# Minibinder variants against a MarR family transcriptional regulator from *Pseudomonas*

Target sequence, which may be one domain of the protein: MAKSSGTQPKLSKVQANVMLWLSQGWDAHVPHGSVVEINGKHICNTATLHALEKAGLVAKEQSGLWTSTPEGKKLSPSYQEMDRE

Starting design, a minibinder of 71 residues: SNSAREFLGIENYSLEDVEIEMGIAKALIQEKQEKAEKAKGDGQKRREYEREKKDFQMIYDALLEVKKELS

Here is the predicted structure of the unmutated complex.
């Protein structure tokens, strides 16, 4: 398992944007209902977070905040990480 | 659609994004329903799953409203 291949799940635009924020070290929280906020901005809904959690890309901490897992940081190509290749 | 978009926390969703998120919400609704049925011996856990199912149903319904606007 050297590198990811075309078998990895594709992220929607919304999912990729969430992972961009979280991999930069931001935290997400759910202030009410289905609203997910990062830095005071409503970014996605809770279904988005739970789908990412099921995929192993985010995790809910004891504080109630959501952060990226190490796997999530690997799957954020919008960071131009692939530009180095 | 204004209150649906505020409920969902979206401003820039395309029709494609909305349809993807609807599929996600639908799968979560089904998952939580199954978990609630399996947790009938644990009333607290069952209620928790039923609450989560209801939340995802509300998300699905709001996305459907937005989809109708974009269609």
């Amino acid at each position: 398992m050297a590198k990811s291949s075309g078998t990895q799940p594709k992220l929607s635009k919304v999912q990729a944007n969430v992972m961009l924020w979280l991999s930069q070290g931001w935290d997400a929280h759910v202030p009410h209902g289905s609203v997910v906020e990062i830095n005071g901005k409503h970014i996605c809904n809770t279904a988005t977070l739970h789908a990412l959690e099921k995929a192993g890309l985010v995790a809910k901490e004891q504080s109630g905040l959501w952060t990226s897992t190490p796997e999530g940081k690997k799957l954020s190509p919008s960071y131009q990480e692939m530009d180095r290749e | 659609s204004n209150s649906a978009r505020e409920f969902l926390g979206i401003e820039n969703y395309s029709l494609e994004d909305v349809e993807i998120e609807m599929g996600i919400a639908k799968a979560l609704i089904q998952e939580k329903q199954e978990k609630a049925e399996k947790a009938k011996g644990d009333g607290q856990k069952r209620r928790e799953y039923e609450r989560e199912k209801k939340d995802f149903q509300m998300i699905y319904d709001a996305l459907l409203e937005v989809k109708k606007e974009l269609s």

Every structure and every binding effect described here is a computed prediction, and none has been measured.

## The first loop and the start of helix 2

The first variant combines Phe7Gln, in helix 1 of the binder, with Gly9Ala, in the loop that follows. It is predicted to be neutral, so the parent sequence, here the starting design, stays as it is. In the parent, Phe7 rests against target Ser34, while Gly9 only grazes His42, Ile43 and Cys44. Gln7 makes just slight contact with Ser34, His42 and Asn45, but Ala9 sits more firmly on the same strand residues. The added methyl group may offset the lost aromatic ring, though the pair cannot be separated.

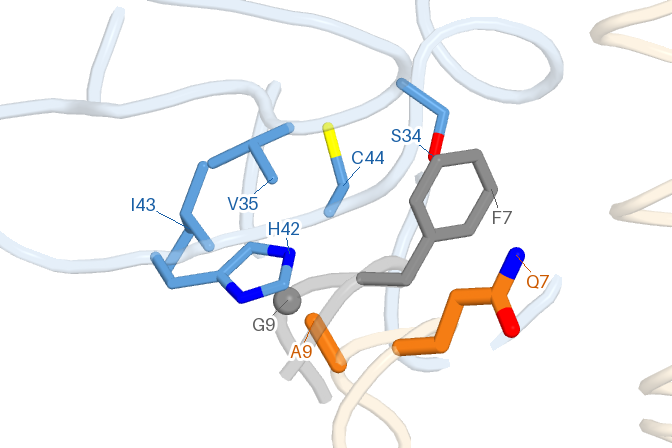
Phe7Gln and Gly9Ala near target Ser34, Val35, His42, Ile43 and Cys44, with old side chains gray, new ones orange and target residues blue. In every panel, a dashed line is a polar contact in that particular model; only those that persist from model to model count as bonds in the text.

The next variant carries Tyr13Met, in the loop before helix 2, plus Phe56Tyr, in helix 3. Predicted affinity is essentially unchanged, and the parent sequence is kept. Tyr13 lies against target Val14, which Met13 meets only lightly. Phe56 covers Ala47 and His50; Tyr56 still covers Ala47, adds Thr46 and forms a hydrogen bond with His50. Binder Glu16 also gains a salt bridge with target Lys10. A plausible reading is that the tyrosine hydroxyl adds a polar contact while its ring preserves the packing, balancing the weaker contact at position 13.

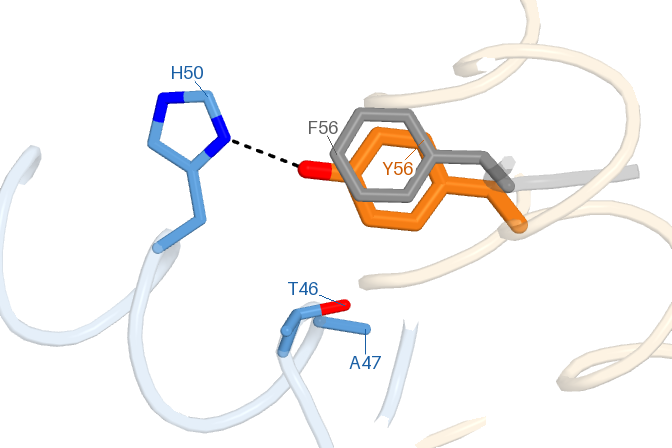
Phe56Tyr beside target Thr46, Ala47 and His50.

Tyr13Ala + Glu21Ala trims the same loop residue and one in helix 2. This variant is predicted to be strongly deleterious and is not carried forward. In the parent sequence, Tyr13 rests on target Val14 and Glu21 hydrogen-bonds to Thr48. The prediction offers no reliable placement for the variant, so its contacts cannot be read. Alanine can supply neither an aromatic ring nor a side-chain hydrogen bond, which may explain the drop, but the two losses arrive together.

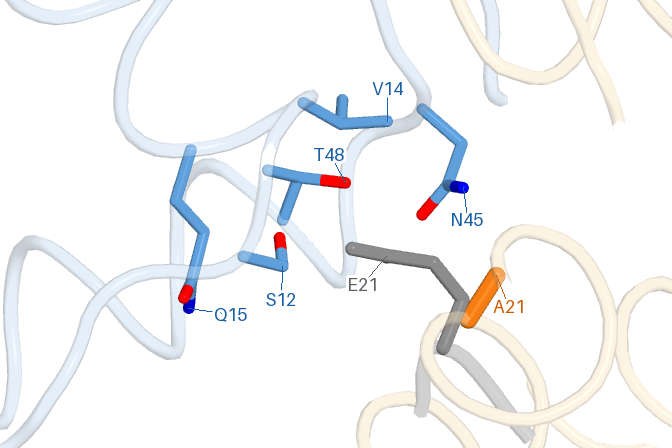
Glu21Ala, laid onto the parent's pose, near target Ser12, Val14, Gln15, Asn45 and Thr48.

Another variant pairs Ile10Thr, in the first loop, with Ala25Trp, in helix 2. Predicted affinity falls sharply, and the parent sequence remains in place. Neither original residue has a steady contact with the target, and the variant is not placed with any confidence. The contacts therefore do not explain the result. The large tryptophan may be hard to fit where a small alanine was, but that is only an inference.

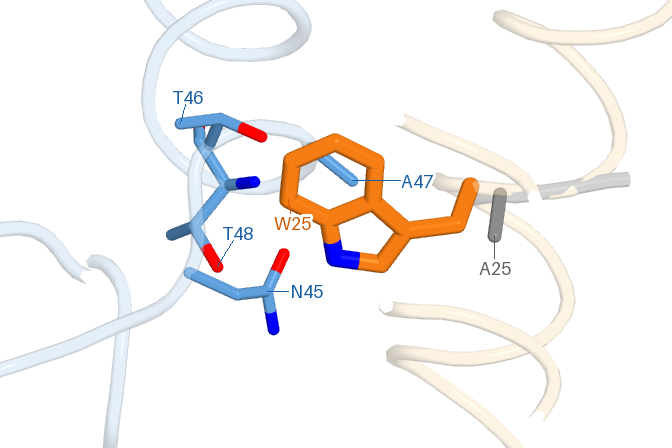
Ala25Trp, laid onto the parent's pose, near target Asn45, Thr46, Ala47 and Thr48.

## The three helices against Ser34, Ala47 and Thr48

Phe7Trp + Ile59Val changes helix 1 and helix 3 together. The variant is predicted to weaken binding, by a plain rather than a large margin, and the parent sequence stands. Phe7 sits on target Ser34; Ile59 reaches Ser34, Asn45 and Ala47. No trustworthy new contacts emerge for either replacement. One side chain grows and the other shrinks, so a poorer fit is a reasonable guess, but which mutation matters more is unknown.

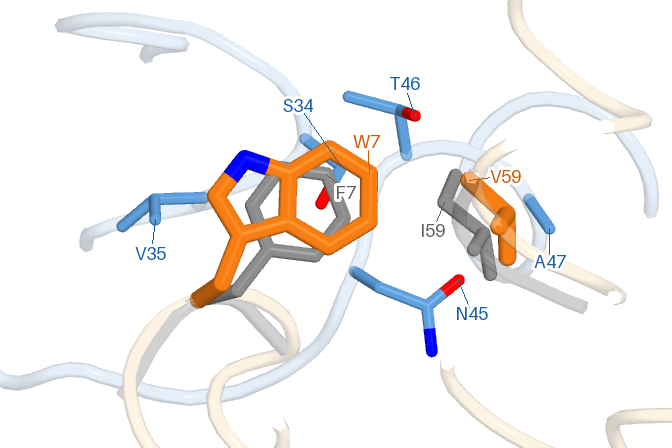
Phe7Trp and Ile59Val near target Ser34, Val35, Asn45, Thr46 and Ala47.

Two acidic residues of helix 2 change in Glu21Tyr + Glu34Arg. This is predicted to be highly deleterious, and the parent sequence is retained. Glu21 hydrogen-bonds to target Thr48, whereas Glu34 has no steady target contact. The variant's position on the target is too uncertain to show what replaces them. Tyrosine is bulkier than glutamate and carries no negative charge, which may disturb the site around Thr48; a contribution from Glu34Arg cannot be excluded.

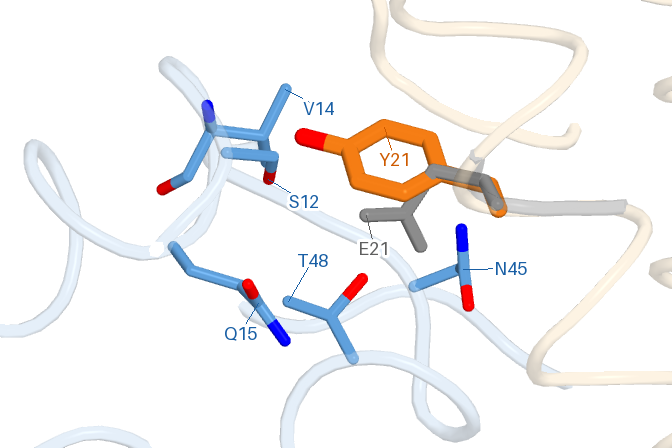
Glu21Tyr, laid onto the parent's pose, near target Ser12, Val14, Gln15, Asn45 and Thr48.

Glu6Gln, in helix 1, is then combined with Leu28Lys, in helix 2. Predicted affinity decreases by a large margin, leaving the parent sequence unchanged. Glu6 makes no steady contact with the target, but Leu28 packs against Ala47 and His50. With the lysine in place, no dependable pose is found. Placing a positive charge beside nonpolar Ala47 is probably unfavorable, although this pairing does not prove that Leu28Lys alone is responsible.

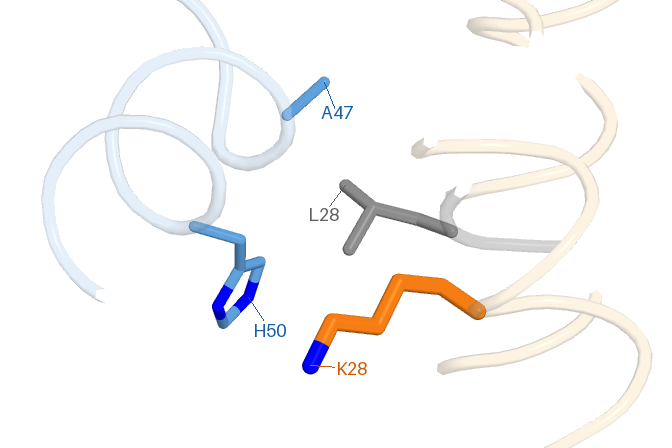
Leu28Lys beside target Ala47 and His50.

## Helix 2 around Thr48 and Ala51, and helix 3 at Gly33

Ile24Asn, in helix 2, is joined by Asp55Ile, in helix 3. The variant is predicted to strengthen binding greatly and becomes the new parent sequence. Ile24 contacts target Ala47 and Ala51, and Asn24 keeps only Ala51. Asp55 has no steady target contact, while Ile55 packs on Gly33 and Ser34. Glu16 gains a salt bridge with target Lys10, and Leu28 now reaches Lys54. The new nonpolar contact at position 55 may help, but the gain belongs to the pair as tested.

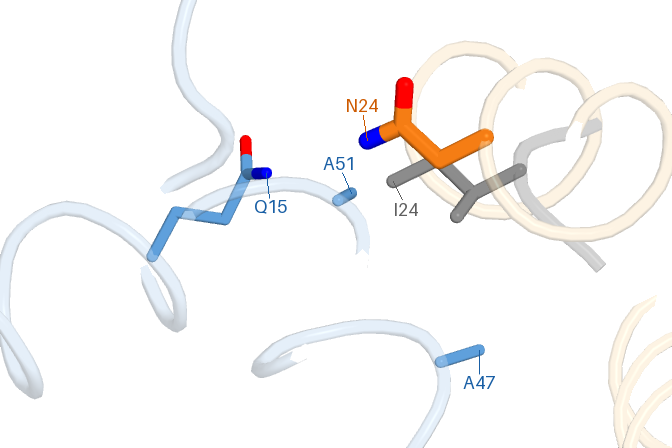
Ile24Asn near target Gln15, Ala47 and Ala51.

On this new parent comes Tyr13Phe + Glu21Asn. Predicted affinity drops steeply, so the mutations are not kept. Tyr13 rests on target Val14; Glu21 now hydrogen-bonds to both Ser12 and Thr48 and also packs on Ser12 and Val14. The variant yields no pose that can be relied on. Asparagine is shorter than glutamate and uncharged, a likely handicap at this polar site, yet the loss of the tyrosine hydroxyl could also contribute.

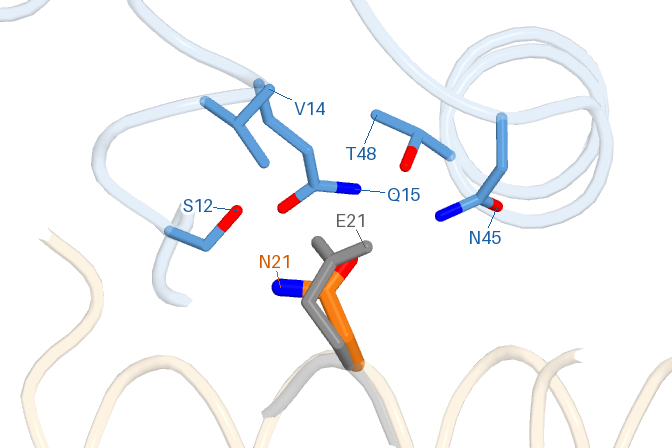
Glu21Asn, laid onto the parent's pose, near target Ser12, Val14, Gln15, Asn45 and Thr48.

Lys32Arg, in helix 2, is tested alone. It is predicted to be beneficial, by a plain margin, and enters the parent sequence. Lys32 has no steady target contact, and Arg32 merely brushes His50. Meanwhile, the salt bridge between binder Glu31 and target Lys54 disappears from the model. The gain can be assigned to this mutation, but the visible contacts do not account for it.

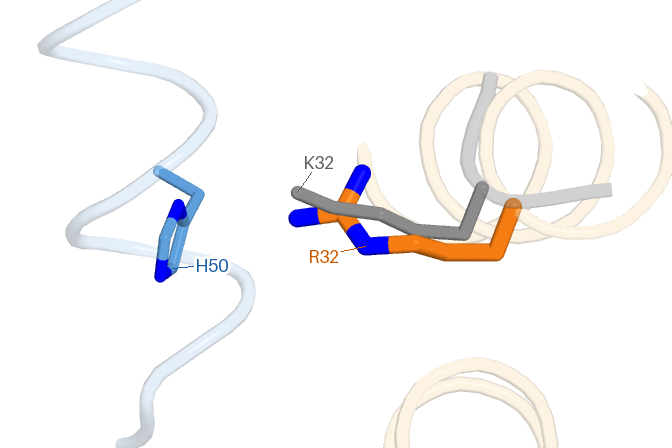
Lys32Arg near target His50.

Glu21Asn now appears as a single mutation. It is predicted to be severely deleterious, and the parent sequence is unchanged. Glu21 hydrogen-bonds to target Ser12 and Thr48 and packs against both; with Asn21, the model finds no convincing arrangement. This variant isolates the effect of position 21. The probable reason is that the shorter, neutral asparagine cannot replace glutamate's reach and charge beside these two hydroxyl-bearing residues.

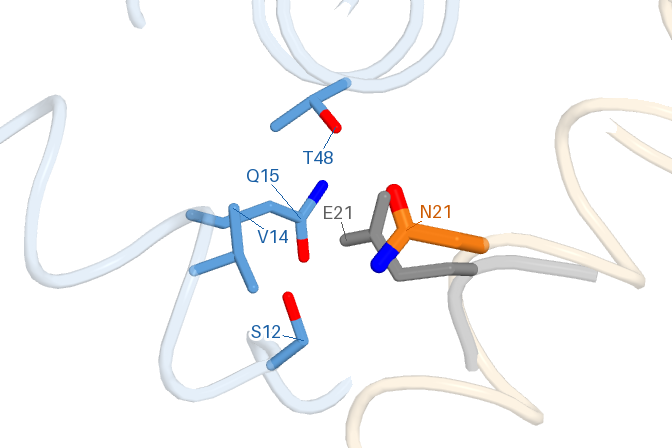
Glu21Asn, laid onto the parent's pose, near target Ser12, Val14, Gln15 and Thr48.

Glu21Tyr + Asn24Ile alters position 21 again and restores the starting isoleucine at position 24. Predicted affinity is far lower, and the parent sequence is kept. The binder adopts a different pose. Tyr21 lies against target Ala16, Leu20, Ser76 and Pro77, instead of bonding to Ser12 and Thr48; Ile24 meets Ala16, Asn17 and Leu20, instead of Ala51. The less polar pair may favor this greasier patch, but the separate effects remain mixed.

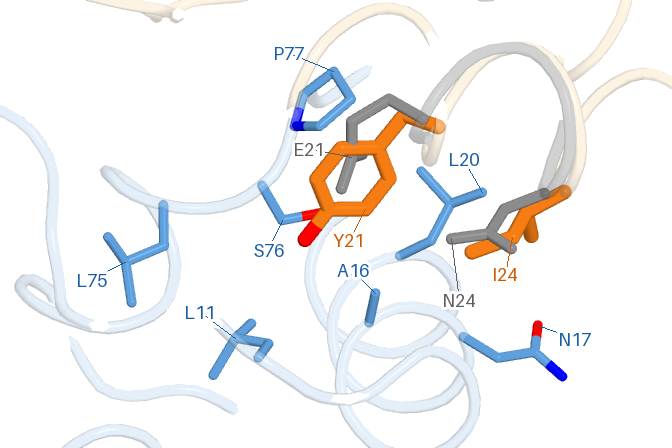
Glu21Tyr and Asn24Ile, with the old binder laid onto the new pose, near target Leu11, Ala16, Asn17, Leu20, Leu75, Ser76 and Pro77.

## The first loop and the target's lysines

Ile10Tyr, in the first loop, is paired with Ala27Ser, in helix 2. The variant is predicted to be beneficial, a plain improvement, and becomes the parent sequence. Ile10 packs on target Val14; Tyr10 covers Val14 and Lys13. Ala27 only skims Lys54, whereas Ser27 hydrogen-bonds to it. Elsewhere, Leu8 gains a backbone-to-backbone hydrogen bond with Asn45, and Asp17 a salt bridge with Lys13. A larger aromatic surface and an added hydroxyl plausibly both help, but their shares are unknown.

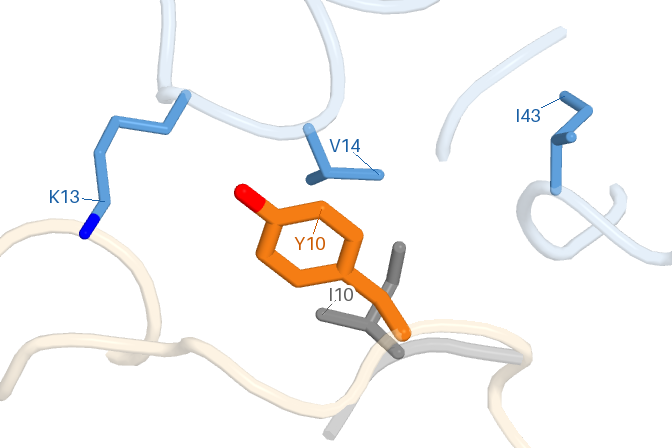
Ile10Tyr near target Lys13, Val14 and Ile43.

With Tyr13Phe + Glu21Thr, the loop and helix 2 change together once more. The variant is predicted to weaken binding drastically and is set aside. In the parent, Tyr13 lightly touches target Val14 and Asn45, while Glu21 bonds to Ser12 and Thr48 and packs on both and on Val14. The variant settles in another pose, with Phe13 on Leu20 and Thr21 on Leu20 and Leu75. Threonine's short, uncharged side chain may be unable to hold the original polar site, though Tyr13Phe may contribute.

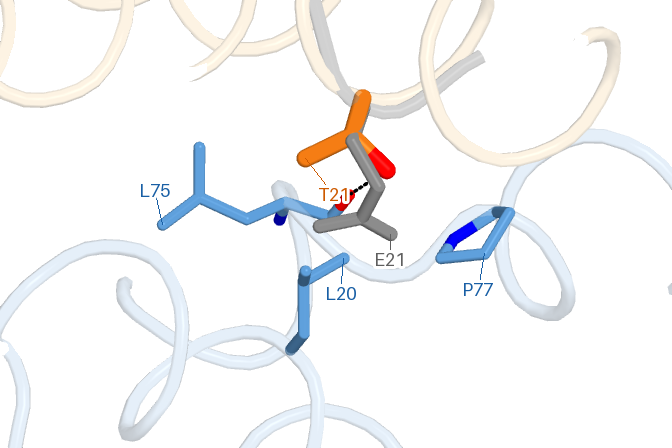
Glu21Thr, with the old binder laid onto the new pose, near target Leu20, Leu75 and Pro77.

Glu16Arg, in helix 2, accompanies Arg51Phe, in helix 3. Predicted affinity declines markedly, and the parent sequence stays. Glu16 forms a salt bridge with target Lys10, while Arg51 has only marginal contact with Gly33. No clear binding pose is recovered for the variant. Arginine would place like charge near Lys10, a probable source of repulsion, but the phenylalanine's effect is not isolated.

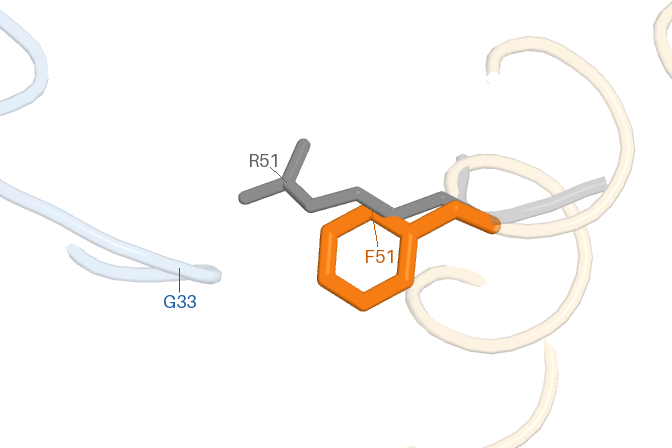
Arg51Phe, laid onto the parent's pose, near target Gly33.

Tyr13Trp, in the loop, is combined with Ile55Thr, in helix 3. This is predicted to be neutral, so neither mutation is carried forward. Tyr13 makes light contact with target Val14 and Asn45; Trp13 packs more fully on Val14. Ile55 covers Gly33 and Ser34, and Thr55 retains only Ser34. The larger aromatic ring may compensate for the smaller side chain at position 55.

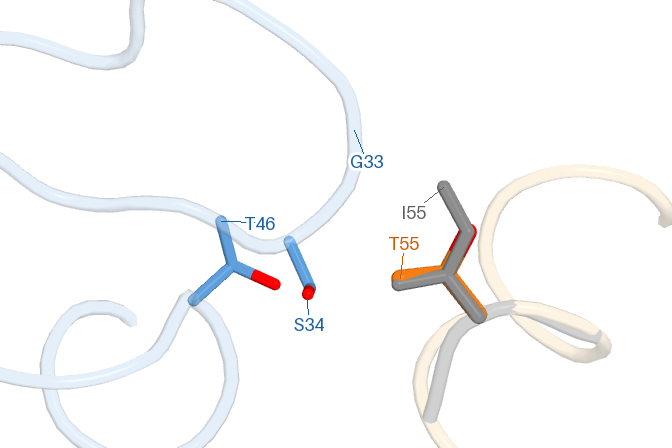
Ile55Thr near target Gly33, Ser34 and Thr46.

Ile20Ala + Glu31Arg modifies two positions in helix 2. Together they are predicted to be profoundly deleterious, and the parent sequence is retained. Ile20 packs on target Ser12, and Glu31 forms a salt bridge with Lys54. The model cannot place the variant securely. Alanine offers less surface, and arginine would set positive charge against positive charge; either could plausibly contribute.

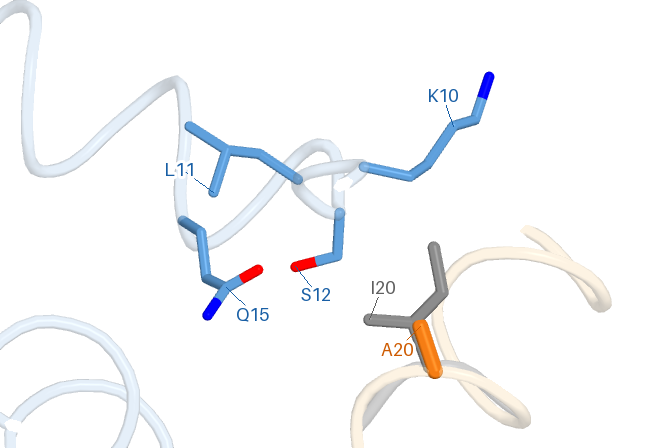
Ile20Ala, laid onto the parent's pose, near target Lys10, Leu11, Ser12 and Gln15.

Ser14Tyr, in the first loop, is joined to Glu16Gly, in helix 2. Predicted affinity falls by a wide margin, and the parent sequence does not change. Ser14 just touches target Lys13, while Glu16 has its salt bridge with Lys10. Again, no credible pose supports a reading of new contacts. Glycine has no side chain with which to pair with Lys10, a likely cost, but the bulky tyrosine next door may matter too.

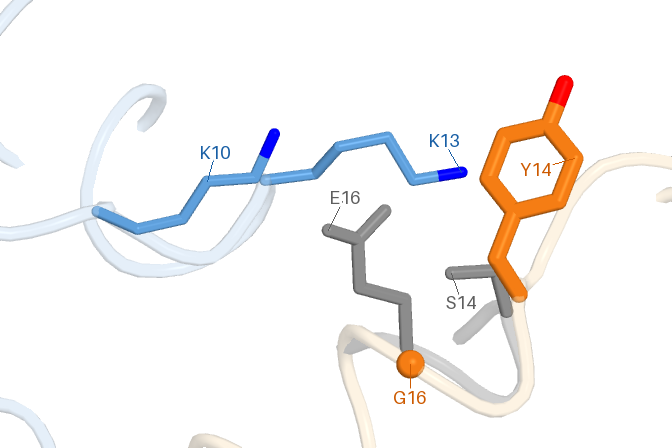
Ser14Tyr and Glu16Gly, laid onto the parent's pose, near target Lys10 and Lys13.

## The complete interface

The best design is the parent sequence set by Ile10Tyr + Ala27Ser. Relative to the starting design, it carries Ile10Tyr, Ile24Asn, Ala27Ser, Lys32Arg and Asp55Ile, and its predicted affinity is far higher.

Best design: SNSAREFLGYENYSLEDVEIEMGNAKSLIQERQEKAEKAKGDGQKRREYEREKKIFQMIYDALLEVKKELS

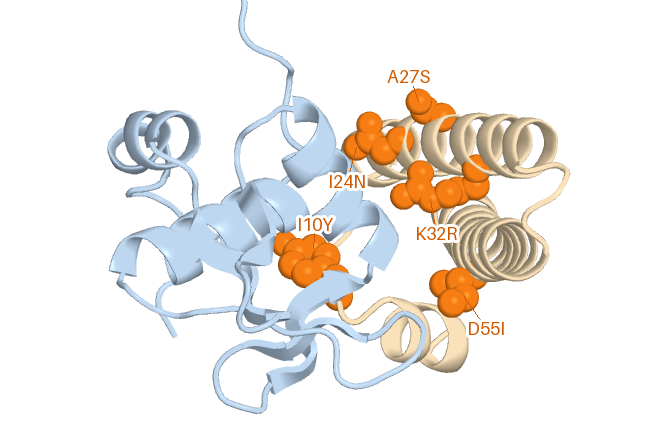
The whole final complex, with the target pale blue, the binder pale orange and the side chains that differ from the start shown as orange spheres.

## What this target wants from a binder

The predictions most clearly favor glutamate at binder position 21, where it meets target Ser12, Val14 and Thr48. Asparagine alone is strongly deleterious there, and alanine, tyrosine and threonine also fare badly in combinations.

Acidic side chains suit the target's lysines: Glu16 with Lys10, Asp17 with Lys13 and Glu31 with Lys54. Avoiding arginine at positions 16 and 31, and glycine at 16, is sensible, though those variants each carried a second mutation. Ser27 adds a hydrogen bond to Lys54.

Nonpolar side chains are favored at positions 20, 28, 56 and 59, which cover Ser12, Ala47, His50 and the Ser34 to Asn45 edge. Lysine at 28 is a poor prospect, while tyrosine at 56 appears tolerable. Position 55 favors isoleucine over aspartate as part of a pair, and threonine may also serve.

In the first loop, tyrosine at position 10 suits Lys13 and Val14. Position 13 seems to accept methionine or tryptophan; alanine and phenylalanine were tried only alongside changes to Glu21, so their own effects remain open. Arginine at position 32 is favored on its own, for reasons the contacts leave unclear. Asparagine at 24 belongs to a favorable pair, but its separate value is unresolved.